# Minibinder variants against a Bacillales single-stranded DNA-binding protein

Target, a single-stranded DNA-binding protein from Bacillales (possibly one domain of it): MNQVALVGRITKDPILRRISEGRMQTSIILAVNRNFKNQNGEVDTDFVLCTMWGKTAENTAKHCGKGSLIGVGGRIQSRTYEREDKSRVYVTEVIGEDIRFISTKERKNTNLYGEPAVTEQQQEESNAKQHFNLPEREKEGLPIF

Starting design, an 80-residue minibinder: GPRIVRELAEYLSSYSPSEREQVLEQFLEALDAYDKEAVDNGTVQNIVIDRDGNRVFITVMYMDAKGEPDLFIVTIRLKQ

Computed backbone of the complex, before any changes:
């Protein structure tokens, strides 16, 4: 059994990406408060990387902006990368499979695919579904930072 | 080079030497255009790499110097 259930707030407007033919993806950082106080009497926050695929990714990106409160039902995915010395790097992520929109906030940036453009070489081979992680829409007629 | 570039290299052992060089070079270019010092002076929490053919998609989750979480995302195009 591999099940995760989280309730938390999206920390930044989701960026939607096309990864494979017809497959959409978005990654978010979910802020999840602990249900107890630390030694200083404060509630600590866990920041959890959540990845959604396909229609789930599209719906999350379309309906949510920074500050949105959502429920994430999904699973833990463990990835392994092998170093040159044959030791392993283990990376754990949450795969969101069922998203509940509890209280949504409007996106600040209406372009679901984020800011394009990084280098001119990458722009020549880009399509509208490849987003570079600059904060502005440099190559779509918006100001470049 | 920047600490994050050396860390990323540890994720690429399954790539050919030419592919690794292209990924790291383009990642560094994207990092320079973004904010190399914000990422390098921050704390990397997670690196996730996805690939579709000649395209490599990298997601870096980091905490900046103020302790705020952020994502640095990069698309790499490999040439043969």
């Amino acid at each position: 059994m591999n099940q995760v259930a989280l309730v938390g707030r999206i920390t930044k407007d989701p960026i939607l990406r096309r990864i494979s033919e017809g497959r959409m993806q978005t990654s978010i950082i979910l802020a999840v408060n602990r249900n107890f106080k630390n030694q200083n009497g404060e509630v600590d926050t866990d920041f959890v990387l959540c990845t959604m695929w396909g229609k789930t990714a599209e719906n999350t990106a379309k309906h949510c902006g920074k500050g949105s409160l959502i429920g994430v039902g999904g699973r833990i995915q463990s990835r392994t990368y092998e170093r040159e010395d044959k030791s392993r790097v283990y990376v754990t992520e949450v795969i969101g499979e069922d998203i509940r929109f509890i209280s949504t906030k409007e996106r600040k940036n209406t372009n679901l695919y984020g800011e394009p453009a990084v280098t001119e070489q990458q722009q020549e081979e880009s399509n509208a579904k490849q987003h570079f992680n600059l904060p502005e829409r440099e190559k779509e007629g918006l100001p470049i930072f | 080079g920047p600490r994050i570039v050396r860390e990323l290299a540890e994720y690429l052992s399954s790539y050919s030497p030419s592919e690794r060089e292209q990924v790291l070079e383009q990642f560094l270019e994207a990092l320079d255009a973004y904010d190399k010092e914000a990422v390098d002076n921050g704390t990397v929490q997670n690196i996730v790499i996805d690939r579709d053919g000649n395209r490599v998609f990298i997601t870096v989750m980091y905490m900046d110097a103020k302790g705020e979480p952020d994502l640095f995302i990069v698309t790499i195009r490999l040439k043969q």

The site lay mostly on the target's β-strands. In the starting model, the binder's first strand made backbone hydrogen bonds to target Arg79 and Tyr81, while its first helix lay against target Tyr81, Arg83, Val89 and Val91. Its second and third strands covered a nonpolar patch formed by target Ile29, Phe47 and Leu49, and the interface extended to target Arg17 and Ile19.

All structures and effects on binding here were computed, not measured, with each outcome reflecting how a structure prediction model rated the interface. Each design was made from the running best and compared with it. Residues belong to the binder unless identified as the target's.

## The binder's sheet and C-terminal end

The first design carried Arg77His, in the fourth strand, where the arginine had no consistent contact with the target. The edit was predicted to be neutral, and the starting design remained the running best. The pose shifted, but histidine found no partner either, suggesting that this position lay outside the working interface.

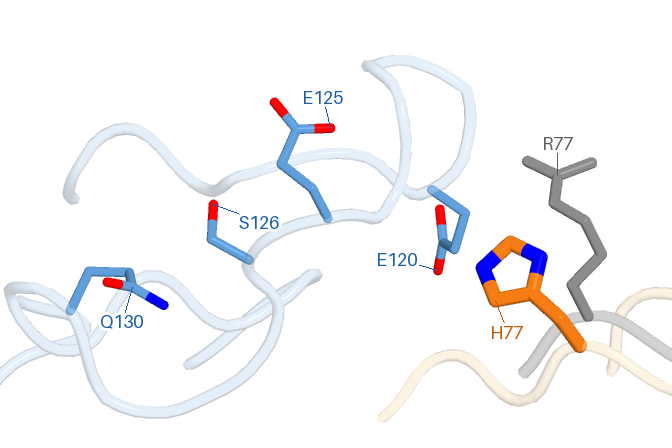
Arg77His near target Glu120, Glu125, Ser126 and Gln130, with the old side chain in gray, the new one in orange and target residues in blue. In every panel, a dashed line is a polar contact in that particular model; only those that persist from model to model count as bonds in the text.

Pro69Leu replaced a third-strand proline that rested against target Thr11, Ile29 and Phe47. Predicted affinity decreased, and the edit was dropped. Leucine reached only target Phe47, and in the altered pose Met61 lost target Phe47 and Leu49 while Tyr11 lost target Val91. Although nonpolar, the branched side chain probably fitted this surface poorly enough to disturb packing elsewhere.

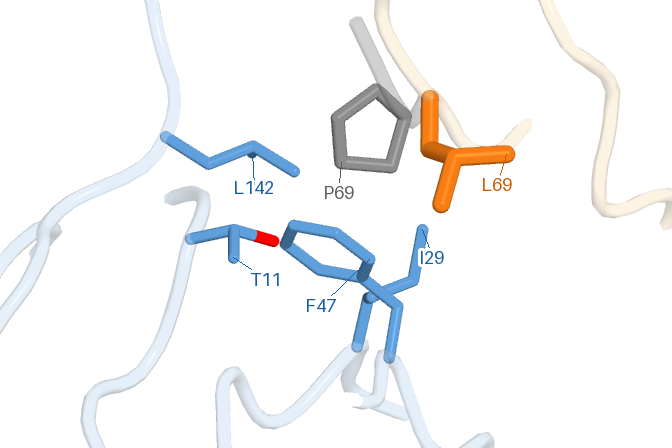
Pro69Leu with target Thr11, Ile29, Phe47 and Leu142.

Lys79Tyr changed a loop residue near the C-terminus that had no regular partner on the target. The design was level with the running best by the score and was not kept. Tyrosine also stayed unengaged, so its ring apparently had no surface to bury against.

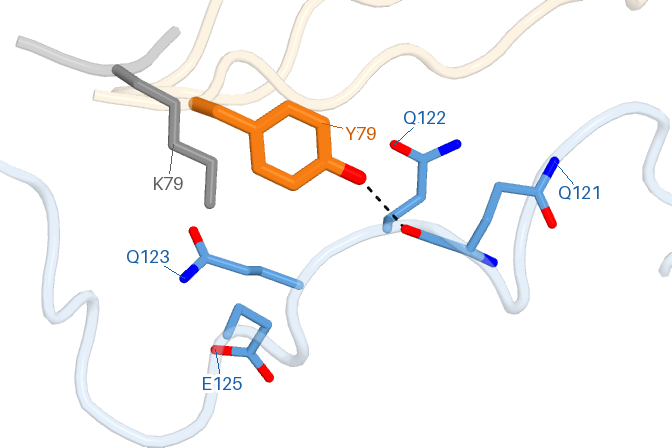
Lys79Tyr with target Gln121, Gln122, Gln123 and Glu125.

## Around target Ile19

In the second strand, Phe57Tyr added a hydroxyl to a ring that lay against target Ile19. Predicted affinity was essentially unchanged, and phenylalanine stayed. Tyrosine made the same contact, which suggests that the shared aromatic ring did the packing and the hydroxyl added little.

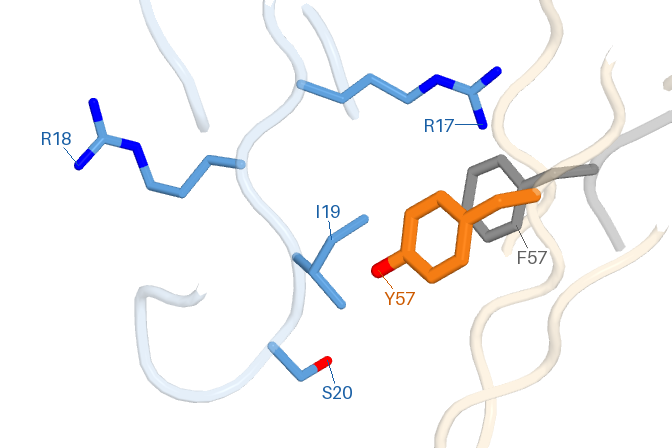
Phe57Tyr with target Arg17, Arg18, Ile19 and Ser20.

Asp52Glu lengthened an acidic side chain in the first strand that only grazed target Ile19 and Ser20. The edit was predicted to be beneficial, and this design became the running best. Glutamate settled against both residues as the pose adjusted. With the charge unchanged, the likely advantage was the reach provided by one extra methylene group.

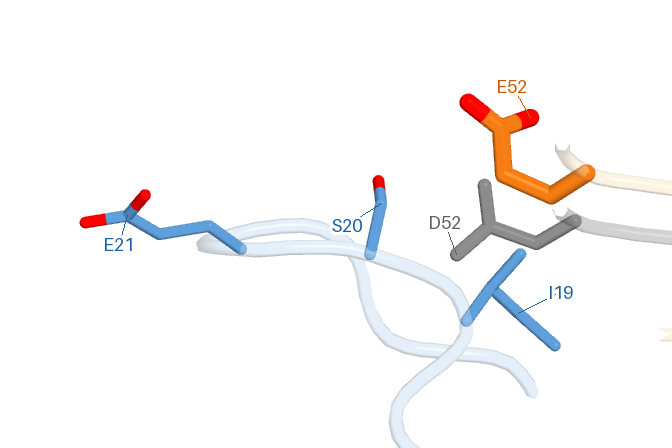
Asp52Glu with target Ile19, Ser20 and Glu21.

## The patch around target Ile29

Leu71Asp put a carboxylate in the third strand, where leucine had covered target Ser27, Ile28 and Ile29. The design was far inferior by the score and was discarded. The model could not place the binder with confidence, so no new contacts could be assigned. A plausible cause was the loss of nonpolar packing, combined with the cost of stripping water from a charged group.

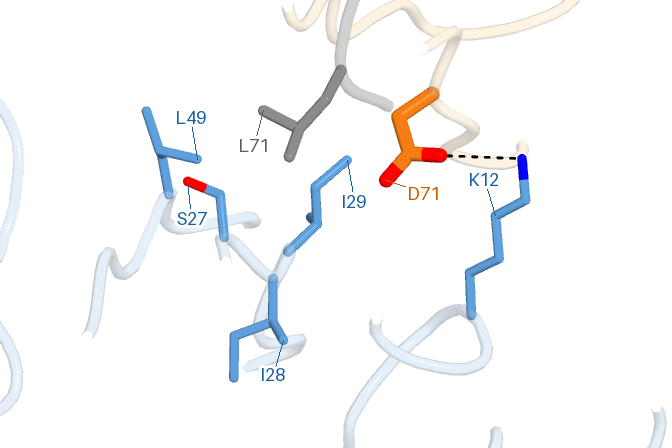
Leu71Asp with target Lys12, Ser27, Ile28, Ile29 and Leu49.

Pro69Glu changed the nearby proline that touched target Thr11, Ile29 and Phe47. Predicted affinity fell sharply, so proline was retained. This complex also lacked a reliable pose. Judging from the earlier structure, glutamate would have faced nonpolar target side chains that could not compensate for its charge.

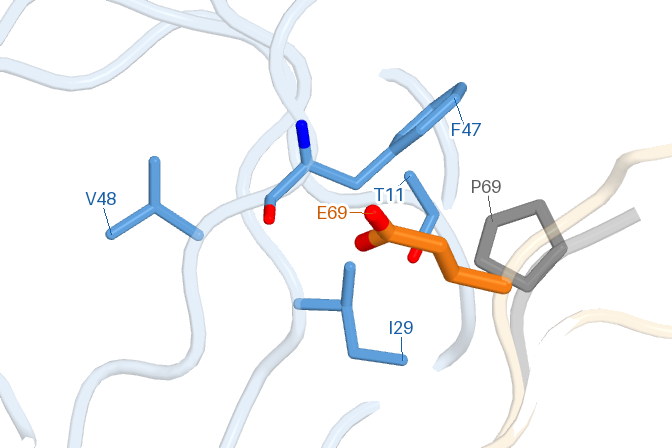
Pro69Glu laid onto the earlier design's pose, with target Thr11, Ile29, Phe47 and Val48.

## The flanks at target Glu84 and Arg17

Arg20Glu reversed the charge of a second-helix residue that had only brushed target Glu84. The edit was predicted to be deleterious and was not carried forward. The new carboxylate sat close to that of target Glu84, and both the Glu10 salt bridge and the Ser13 packing with target Arg83 disappeared. Repulsion between the two acids probably unsettled this flank.

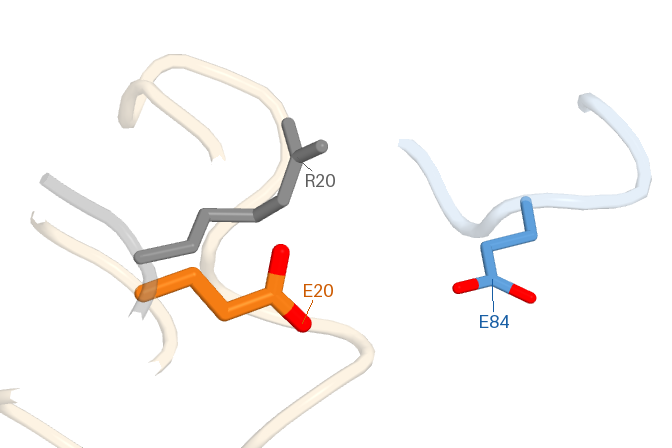
Arg20Glu with target Glu84.

Ile73Glu altered the loop after the third strand, where isoleucine leaned on target Arg17. By the score the design was neither superior nor inferior, and the running best stood. Glutamate kept the packing and added a salt bridge to target Arg17, while Ser13 lost its packing against target Arg83. Exposed ion pairs often barely repay the cost of displacing water, which may have applied here.

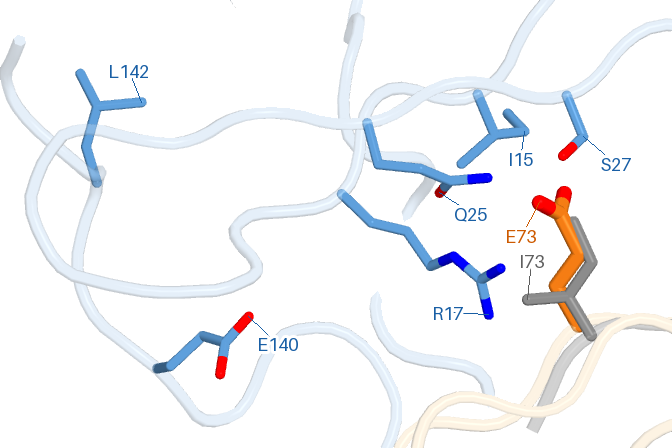
Ile73Glu with nearby target residues, including Ile15, Arg17, Gln25 and Ser27.

Ser13Gly removed the side chain of a loop residue that hydrogen-bonded to the backbone of target Glu82 and touched target Arg83. Predicted affinity increased, and the edit joined Asp52Glu in the running best. Gly13 made a backbone-to-backbone hydrogen bond with target Glu82. Glycine's small size and wider range of backbone angles may have let the two chains meet with less strain.

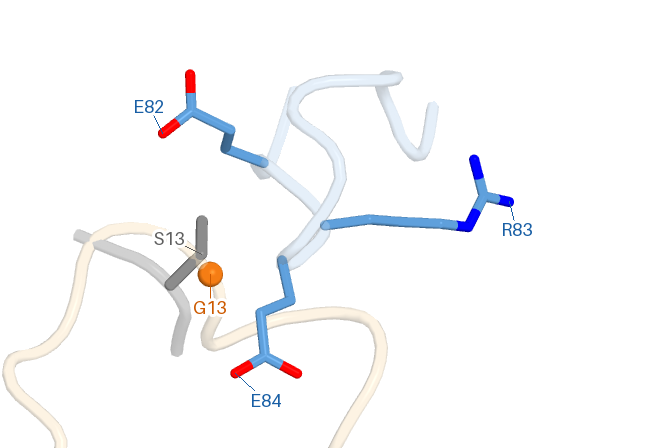
Ser13Gly with target Glu82, Arg83 and Glu84.

## The periphery and the target's C-terminal region

Arg55Tyr replaced a second-strand arginine in glancing contact with target Arg18 and Ile19. The edit was predicted to be neutral and was left out. Tyrosine instead skimmed target Ser126 and Lys129, apparently exchanging one marginal set of contacts for another.

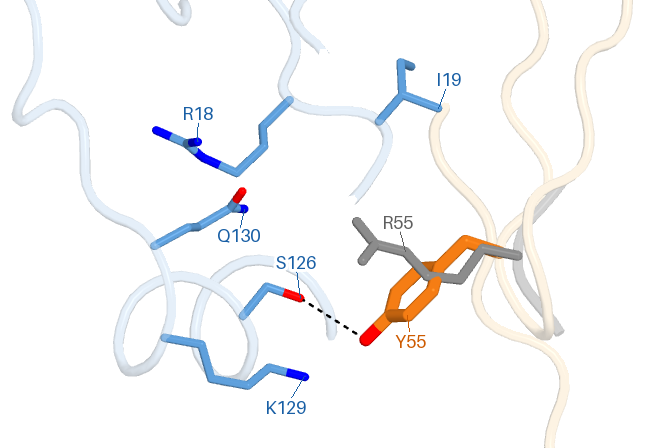
Arg55Tyr with target Arg18, Ile19, Ser126, Lys129 and Gln130.

Tyr34Gln removed a second-helix ring that lay against target Arg137. Predicted affinity held steady, leaving the running best unchanged. Glutamine had no lasting target contact, and Tyr11 lost its contact with target Val91. Neither interaction seemed to contribute much in this setting.

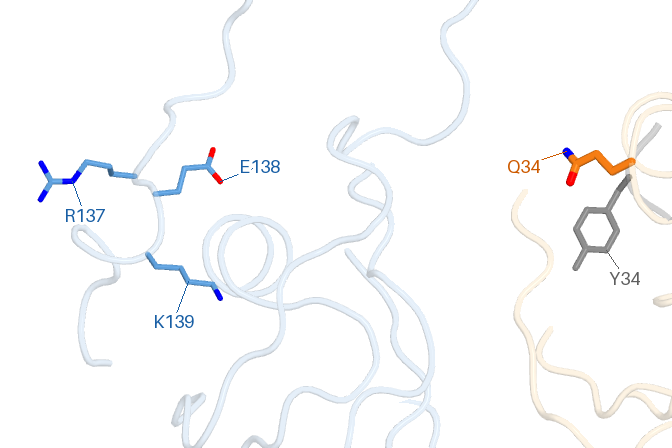
Tyr34Gln with target Arg137, Glu138 and Lys139.

In the third helix, Lys36Phe replaced a lysine that did not engage the target. The design scored about the same as the running best and was set aside. Phenylalanine made no contact either, presumably because the target was out of reach.

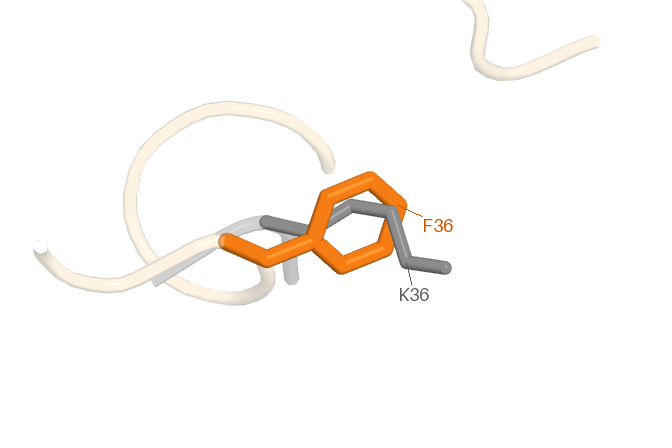
Lys36Phe, with no target residue close enough to be drawn.

Phe72Glu introduced a charge at a third-strand position with no stable target contact. The predicted effect was neutral, and phenylalanine was kept. Glutamate likewise found no partner. Neighboring side chains in a strand point to opposite faces, which probably explains why an acid was tolerated here but not at position 71.

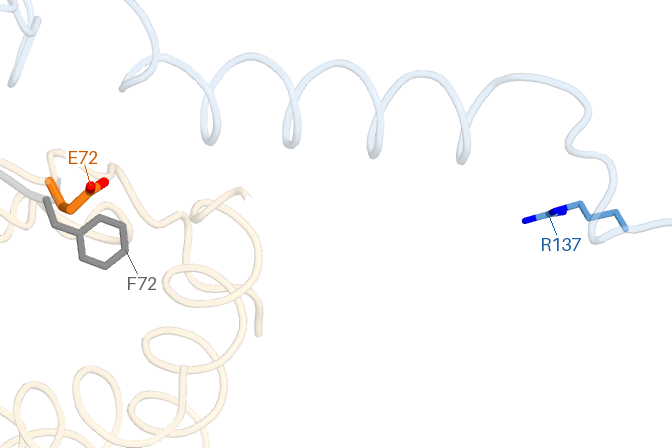
Phe72Glu with target Arg137.

## Contacts with target Arg17, Arg83 and Glu84

Ile73Gln placed an uncharged polar side chain where isoleucine met target Arg17. Predicted affinity barely moved, and the edit was not adopted. Glutamine still lay against that arginine, and Arg20 gained packing against target Glu84. Together with Ile73Glu, this suggested that several kinds of side chain could supply the contact.

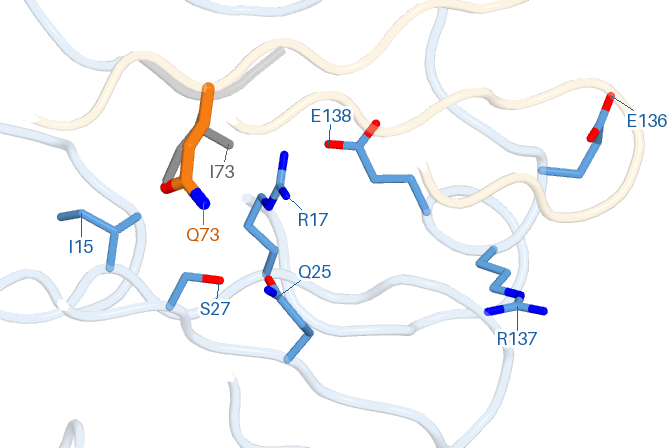
Ile73Gln with nearby target residues, including Ile15, Arg17, Gln25 and Ser27.

Arg20Gly removed an arginine that, in the current running best, formed a salt bridge with target Glu84. The edit was predicted to be neutral, and arginine stayed. Glycine had no persistent contact, so the bridge appeared dispensable. The earlier penalty for Arg20Glu therefore more likely came from adding a like charge than from losing arginine.

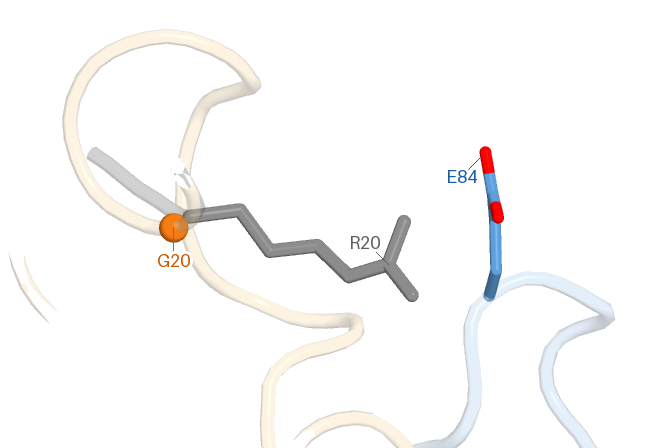
Arg20Gly with target Glu84.

Glu10Gln+Ile73Glu changed both flanks at once. Glu10, in the first helix, had packed against target Arg83 and formed a salt bridge with it, while Ile73 touched target Arg17. The pair was comparable to the running best by the score, and neither edit was kept. Gln10 retained the packing and hydrogen-bonded to target Arg83, and Glu73 added a salt bridge to its contact with target Arg17. Elsewhere, Arg20 gained packing against target Glu84, and Leu71 a backbone hydrogen bond to target Lys12. Since Ile73Glu alone had been neutral in an earlier background, a hydrogen bond was probably an adequate substitute at position 10.

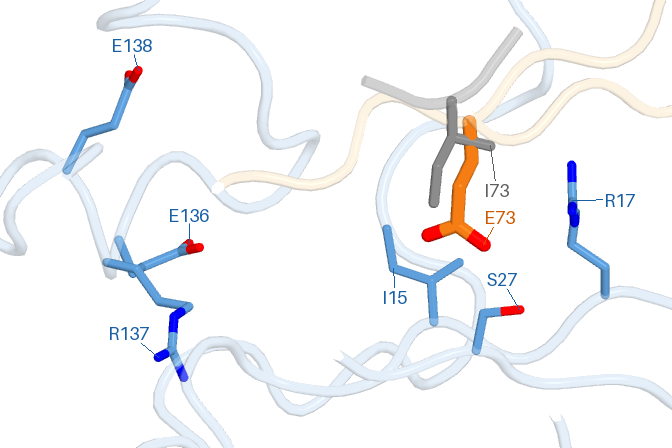
The Ile73Glu edit with nearby target residues, including Ile15, Arg17 and Ser27.

Ile73Leu+Val74Pro changed adjacent loop residues, of which the isoleucine rested on target Arg17 and the valine scarcely reached it. This design was superior by the score and became the running best. Leu73 contacted both target Ile15 and Arg17 and made a backbone hydrogen bond to the latter, while Pro74 remained at the fringe. In the shifted pose, Asp50 gained a hydrogen bond to target Gln25, Thr59 met target Leu49, and Arg20 packed against target Glu84. Leucine's shape may have fitted better, or proline may have stiffened the loop in a useful conformation. Neither edit was tested alone, so the credit belongs to the pair.

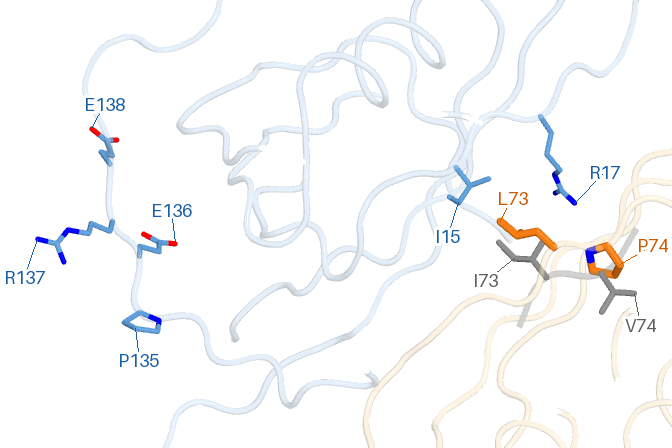
Ile73Leu+Val74Pro with target Ile15, Arg17 and Pro135 through Glu138.

## The third strand at target Phe47

Pro69Tyr put an aromatic ring in place of the proline lying on target Thr11, Ile29 and Phe47. Predicted affinity was about the same, so the running best kept its proline. Tyrosine held on to target Ile29 and Phe47 but not Thr11. Glu52 lost a salt bridge to target Arg23, Thr59 lost target Leu49, and Met63 lost target Phe47. Covering both target Ile29 and Phe47 may be what distinguished tyrosine from leucine, although the backgrounds differed, and the contacts do not explain why the other losses cost so little.

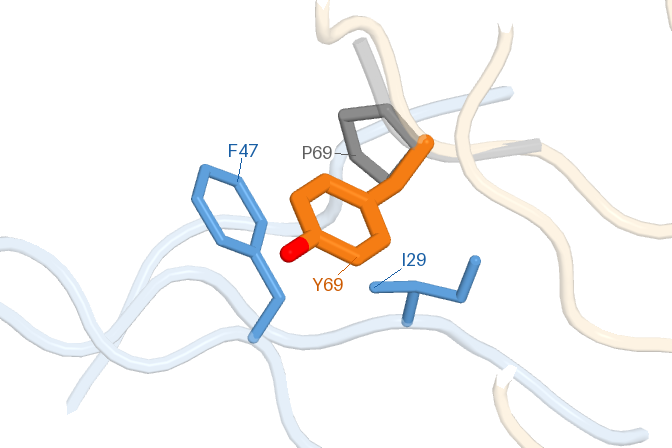
Pro69Tyr with target Ile29 and Phe47, the old binder laid onto the new pose.

## The whole interface

The best design overall carried Ser13Gly+Asp52Glu+Ile73Leu+Val74Pro. It was far superior to the starting design by the score, and its interface was predicted with confidence.

Its sequence: GPRIVRELAEYLGSYSPSEREQVLEQFLEALDAYDKEAVDNGTVQNIVIDREGNRVFITVMYMDAKGEPDLFLPTIRLKQ

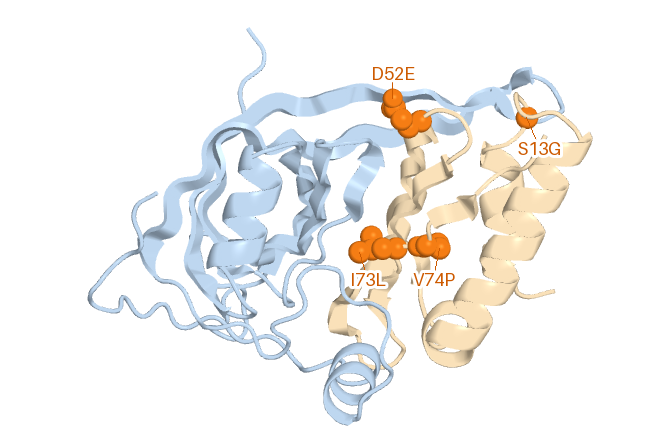
The final complex, with the target in pale blue, the binder in pale orange and side chains that differ from the start as orange spheres.

The predictions favored uncharged, well-fitting cover for target Ile29, Phe47 and Leu49, supplied by Met61, Met63, Pro69 and Leu71. Position 69 accepted proline or tyrosine, whereas leucine was inferior. Tyr11 against target Tyr81, the Ile49 backbone hydrogen bonds and the Asp50 salt bridge to target Arg79 also featured in the modelled interface, though these residues, like the methionines, were never edited.

Around that center, the predictions favored glycine at 13 beside the backbone of target Glu82, glutamate's reach at 52 toward target Ile19 and Ser20, and Leu73 together with Pro74 by target Ile15 and Arg17. Edits at positions with no consistent target contact made no clear difference, nor did adding a salt bridge at 73 or removing one at 20. The changes to avoid were an acid at 20, facing target Glu84, and above all an acid at 69 or 71, against the nonpolar patch.